Side-chain changes in a minibinder against an Acinetobacter POTRA domain-containing protein

Target, an Acinetobacter POTRA domain-containing protein or possibly one domain of it: MNFKIISSSITTLLLSLSIPSYATELDDYLIQNQLIEQNYKIKDSKNLDDVLNALSDEDSRVLPVQIDQNTVIEKIRLYHDHIDLEGIITSENFKQFSDSMGKEKTQQFLMQGMLENCGLIFENEFQRRNPYYVKMKLSSAEKVYELKLKNDQCQF

Starting binder, 64 residues: DKWYELNKNGDGNGLLDPDSEEFQEMLDDQASMMGFDFDDDEKDSLIYRLFKLFFSLFYKIFFQ

Predicted complex (target, then binder):
């Protein structure tokens, strides 16, 4: 009994599984409208900003919004090269933490938290495949934390 | 700080890993406590995405 085993079809399945889609519906829309390329590189930043401005206007209709018992989001706007996000931290636990640690160490703690959440911040492929940053302004009591994270600081 | 020491020793992939099933359970528990019921269609919403992000940033402070 002689068996010739050819298993090339399993290799094709593995190749399909090795190309995970990180693309969002927004990425697909932007490709379809020729604002970004199929490799997610920005093609037309001016018209991309027009689309992102319209999306940001729609998102702003629900703002300010309390997203949990500790946080109110006041602003989120998308641009071709960055996100503007502003929020108020109403938590007494955060205030006590920041009073105890001081502003500098609290800033470092918040930056580390942002670095651990790069995928949630830069959730679209066009935000990962082009130079991109988030500017986040968080206010708690009388203190203001201004944070900037560039996508090149992330490992996706 | 107790939370700093836990994270320092956790290798970044332990119970505090934002991508872990344990973190997702904590996220779902917090949403339920706030009266949120996010189904699969609502998980693409702006509010849910902001909820996930800020929960991830602050849970180390809020968790006793």

The site was a largely hydrophobic surface formed by target strands carrying Val65, Ile67, Ile73, Ile76, Leu85 and Ile89, and by target helices carrying Phe94, Phe97 and the stretch from Phe109 to Ile121. Polar target residues such as Asp68, Asn70, Asn117 and Glu123 lay around it. The binder covered this surface mainly with its fourth helix. All structures and outcomes here are computed predictions, plausible but untested by experiment. Each variant was built on the best design so far, called the incumbent, and compared with it.

Q30D+L46I changed two binder helices. Gln30, in the second, had no steady target contact, while Leu46, in the fourth, lay against target Asp59 and Ile76. Introduced into this binder, the pair was a predicted setback for binding. The variant had no reliable placement on the target. Aspartate and the β-branched isoleucine both suit a helix less well than the residues they replaced, so either could have been responsible.

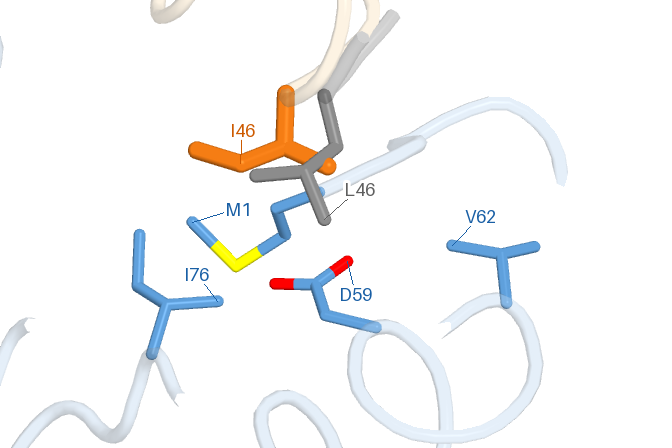
L46I near target Asp59, Val62 and Ile76, with the old side chain in gray, the new one in orange and target residues in blue. The close-ups each come from a single predicted structure, whose polar contacts are dashed; a bond that most other predictions lack is treated as absent in the text.

L57A shortened a fourth-helix leucine that rested on target Gly113 and Met114. The prediction was a worse binder, and its position on the target became uncertain. Glycine has no side chain and leaves a hollow on a helix surface, which alanine was probably too small to fill.

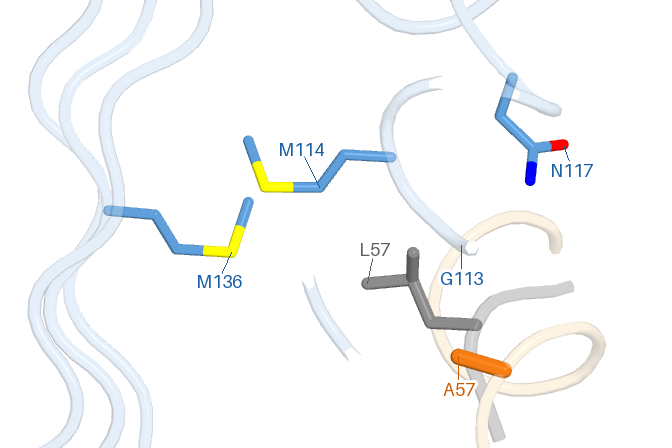
L57A with target Gly113, Met114 and Asn117.

I47M replaced a fourth-helix residue that packed against target Val65. The variant's predicted binding paralleled the incumbent's, and the change was not kept. Met47 still met Val65, while binder Leu53 gained contact with target Asn117 and binder Phe62 left target Ser91. This spot seemed to accept either hydrophobic shape.

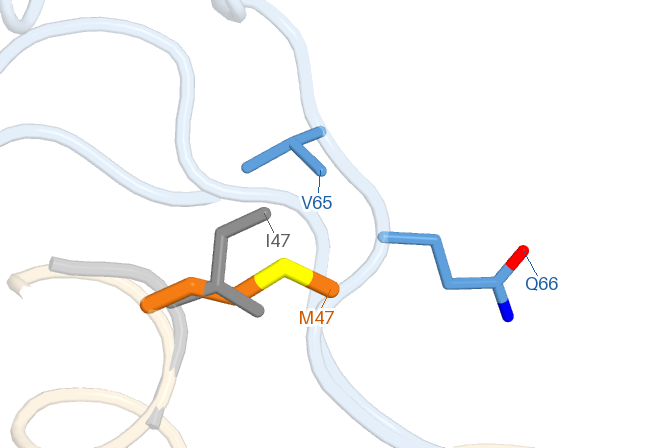
I47M with target Val65 and Gln66.

S56H altered a fourth-helix serine that hydrogen-bonded to target Asn117. In the model it was a large improvement for binding, and the variant became the incumbent. His56 kept the hydrogen bond and also packed against Asn117. Binder Asn13, in a loop, now hydrogen-bonded to the backbone of target Phe109 and lay against Phe109 and Gln112, although binder Leu57 lost touch with Met114. Histidine probably helped by adding a flat packing surface while remaining polar, and the newly engaged loop may have contributed.

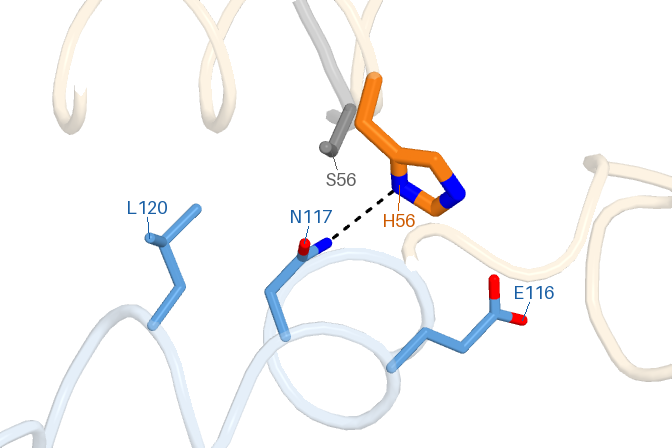
S56H with target Glu116, Asn117 and Leu120.

L57R put a charged side chain in place of the leucine over target Gly113. The computed result was a much worse binder with no dependable bound arrangement. Arginine was probably too long for this close approach, and burying its charge would be costly.

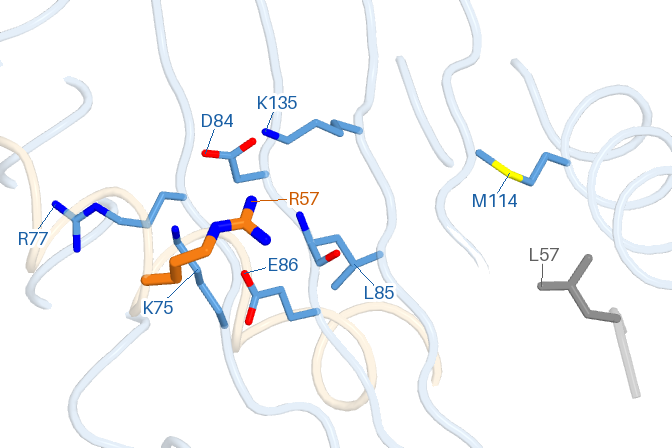
L57R laid onto the earlier design's pose, with target residues including Leu85, Glu86 and Met114.

L53V+L57V shortened two leucines a turn apart in the fourth helix. Leu53 had touched target Asn117, Leu120 and Ile121, and Leu57 had touched Gly113. The variant was predicted to underperform the incumbent by a wide margin. Val57 stayed on Gly113, but Val53 met Met114 instead of Ile121, and the binder shifted. Binder Asn13 lost its hold on Phe109 and Gln112, a loss apparently not offset by new contacts such as a salt bridge from binder Lys60 to target Glu116. The valines may have underfilled the interface or weakened the helix, and their effects could not be separated.

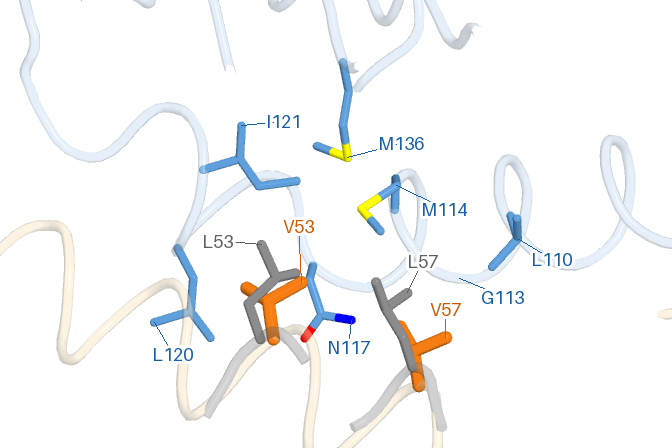
L53V+L57V with target Gly113, Met114, Asn117, Leu120 and Ile121.

D41E lengthened an acidic residue in the binder's third helix that only grazed target Lys4. It was a neutral change for predicted binding and was set aside. Glu41 made no lasting target contact, consistent with a position outside the main interface.

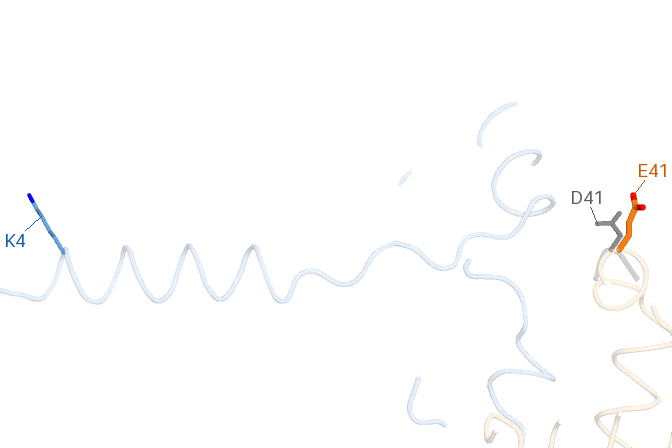
D41E with target Lys4.

H56F exchanged the histidine that packed against and hydrogen-bonded to target Asn117 for a nonpolar ring. The model gave a far worse binder. Phe56 lay against Glu116 and Asn117 but could not form the hydrogen bond. The binder shifted, again gaining the Lys60 salt bridge to target Glu116 and losing the contacts of its Asn13 with Phe109 and Gln112. Taken with the serine, this suggested that the position needed both a ring's bulk and a polar atom.

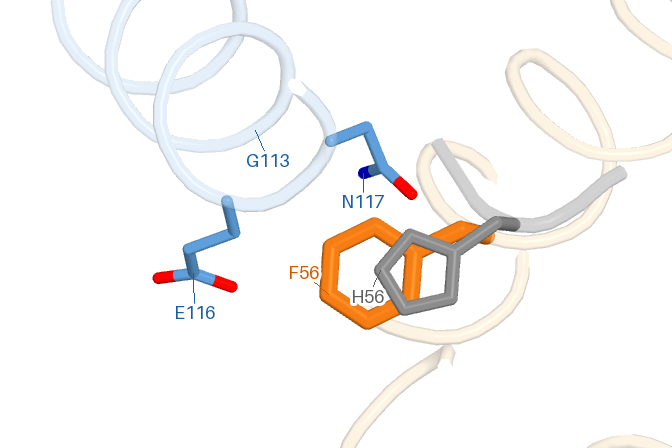
H56F with target Gly113, Glu116 and Asn117.

Q30Y+L57I changed the second-helix glutamine, which had no regular partner on the target, and the leucine on target Gly113. The variant's modelled binding outperformed the incumbent's, and both changes were carried forward. Tyr30 packed against target Asp68 and hydrogen-bonded to Asp68 and Asn70, while Ile57 remained on Gly113. Binder Phe58 gained target Phe109 and the backbone of binder Gln64 bonded to target Asn93, while binder Leu50 left Ile67. Tyrosine's reach and hydroxyl plausibly suited this polar edge, and isoleucine preserved leucine's volume, but neither was tested alone.

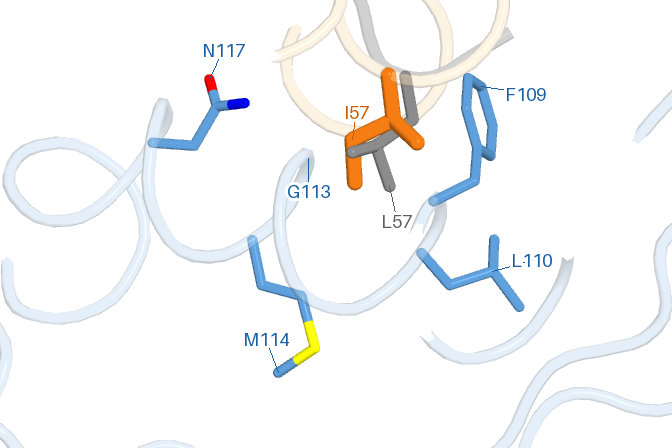
L57I with target Leu110, Gly113, Met114 and Asn117.

K52L removed the charge from a fourth-helix residue that lay against target Leu120. The change was a major setback for predicted binding, and the binder could no longer be placed with confidence. Although leucine might seem a natural partner for Leu120, lysine can pack with its carbon chain while keeping its tip in water. Losing that charge may have blurred which face of an already greasy helix should meet the target.

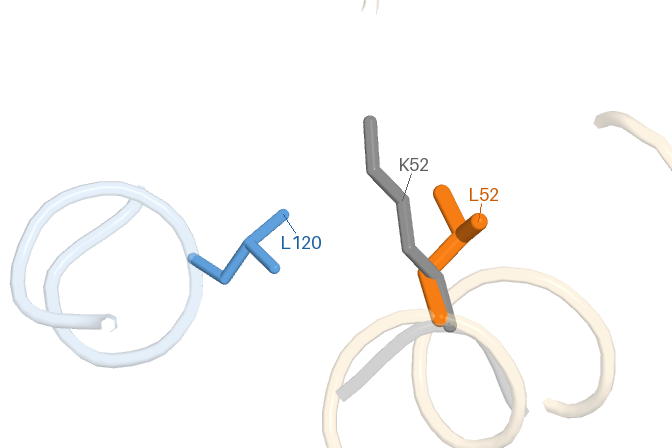
K52L with target Leu120.

F63L replaced a phenylalanine near the end of the fourth helix that only brushed target Asn93. The prediction was a better binder, which took over as incumbent. Leu63 had no persistent target contact, and the gain elsewhere was a hydrogen bond from binder Arg49 to the backbone of target Leu120. The contacts did not clearly explain the improvement, though leucine may have suited the helix better.

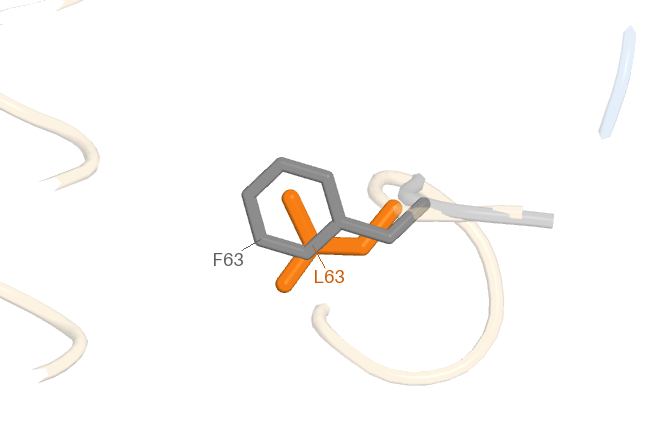
F63L, with no target residue close enough to be drawn.

I61M altered a fourth-helix isoleucine that nestled among target Asn93, Phe94, Phe97 and Phe109 and hydrogen-bonded to Asn93 through its backbone. The variant's computed binding fell far below the incumbent's. Met61 touched the same residues but lost the hydrogen bond, and the binder moved. Binder Asn13 gave up its contacts with target Phe109 and its backbone bond to Glu116, which instead formed a salt bridge with binder Lys60. The aromatic pocket probably preferred a compact, branched side chain to a long, flexible one.

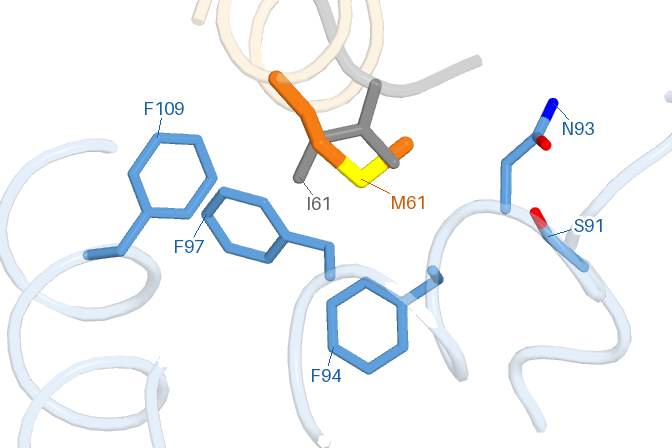
I61M with target Asn93, Phe94, Phe97 and Phe109.

Y4F removed the hydroxyl from a first-helix tyrosine that made no consistent contact with the target. It was predicted to be neutral for binding and was not retained. Phe4 only skimmed target Met101, so the hydroxyl apparently mattered little.

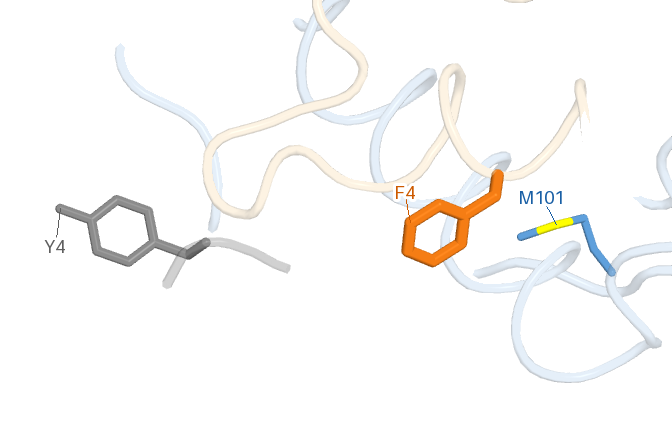
Y4F with target Met101, the old binder laid onto the new pose.

F36M replaced a binder loop residue that packed against target Ile67. The model showed essentially no change in binding, and the incumbent stayed. Met36 scarcely reached Ile67, binder Gln64 gained packing against target Asn93, and binder Arg49 lost its bond to the Leu120 backbone. Either the gain offset the losses or these contacts carried little weight.

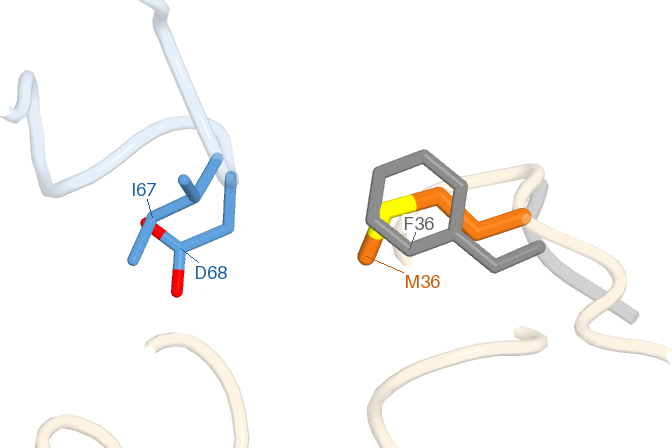
F36M with target Ile67 and Asp68.

D41E was then made in the current incumbent, where third-helix Asp41 had no stable target contact. The variant's predicted binding matched the incumbent's, and aspartate was kept. Glu41 found no partner either, so the extra length seemed to offer nothing.

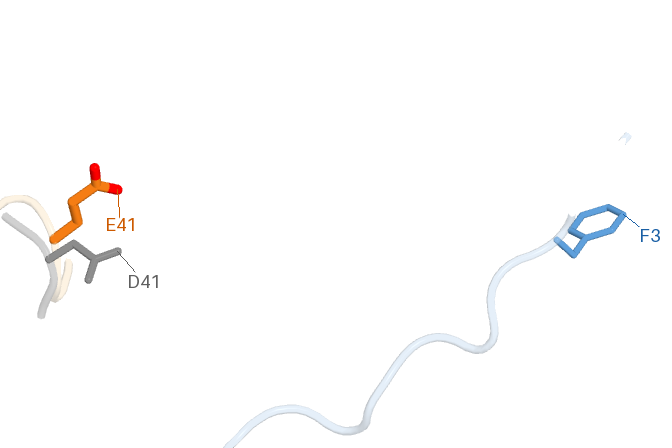
D41E with target Phe3.

L53E placed an acid where a fourth-helix leucine had packed against target Asn117, Leu120 and Ile121. It was a severe setback for modelled binding and left no trustworthy pose. A carboxylate would probably be buried against hydrophobic residues there, losing water without gaining a positive partner.

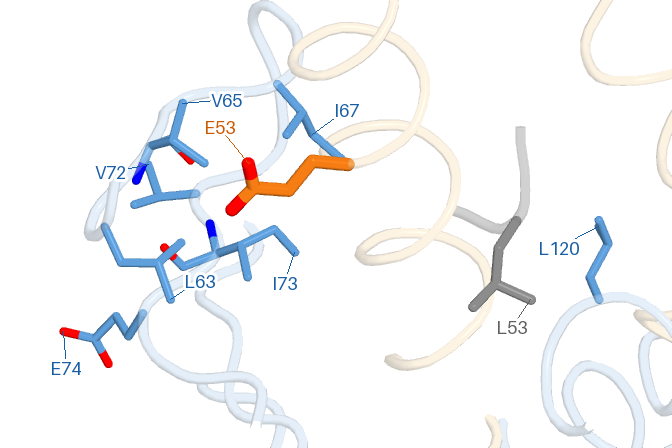
L53E laid onto the earlier design's pose, with target residues including Val65, Ile67, Ile73 and Leu120.

R49L+L50F changed neighbors in the fourth helix. Arg49 had packed against and formed a salt bridge with target Glu123 and had hydrogen-bonded to the Leu120 backbone, while Leu50 sat on target Ile73, Ile76 and Leu85. The prediction was a much worse binder. Leu49 packed against Leu120 without any of those polar links, and Phe50 kept Ile76 and Leu85 but lost Ile73. As the binder shifted, its Leu15, Phe51 and Phe54 parted from target Glu116, Asp68 and Ile67, respectively. The missing salt bridge, the bulkier ring or both may have unseated the helix.

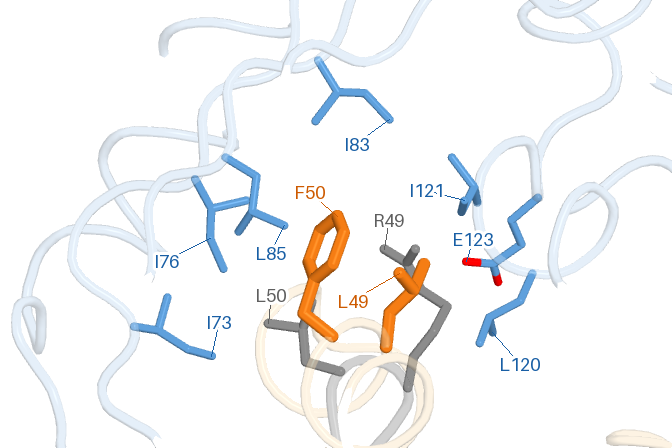
R49L+L50F with target Ile73, Ile76, Leu85, Leu120 and Glu123.

The best design overall carried Q30Y+S56H+L57I+F63L. It had a confidently modelled interface and was predicted to bind far better than the starting binder.

Final binder: DKWYELNKNGDGNGLLDPDSEEFQEMLDDYASMMGFDFDDDEKDSLIYRLFKLFFHIFYKIFLQ

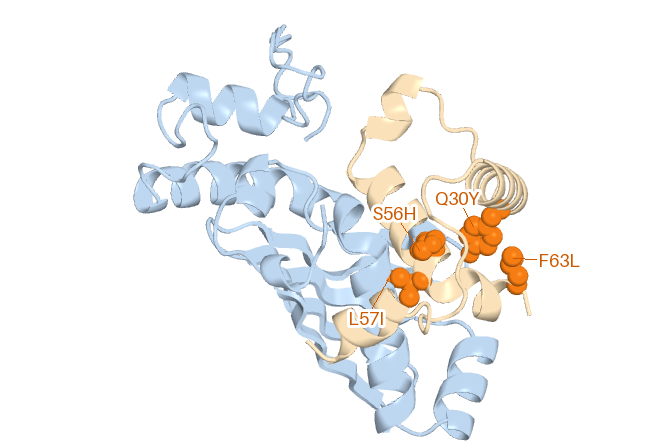
The final complex, with the target in pale blue, the binder in pale orange and the side chains that differ from the start as orange spheres.

Against this target, the predictions favored a helix with a closely fitted hydrophobic face. That meant leucine at binder position 53 against target Leu120 and Ile121, leucine or isoleucine at 57 over Gly113, and isoleucine at 61 in the pocket of Phe94, Phe97 and Phe109. Binder Leu46 and Leu50 covered the target strands, though they were changed only in pairs with other residues. Binder Phe54, Phe58 and Phe62 also packed extensively but were never varied.

Around that face, the predictions favored side chains that both packed and carried a polar group. The clearest cases were binder His56 at target Asn117 and binder Lys52 beside Leu120. Evidence from paired changes also supported binder Tyr30 at target Asp68 and Asn70, and binder Arg49 at Glu123. Contact between binder Asn13 and target Phe109 appeared with the largest predicted gain and vanished in several large losses. Leucine was preferred at binder position 63 for unclear reasons, while 4, 36, 41 and 47 tolerated conservative changes. The predictions argued against charge at 53 or 57, shrinking the hydrophobic core, methionine at 61, and nonpolar replacements at 52 or 56.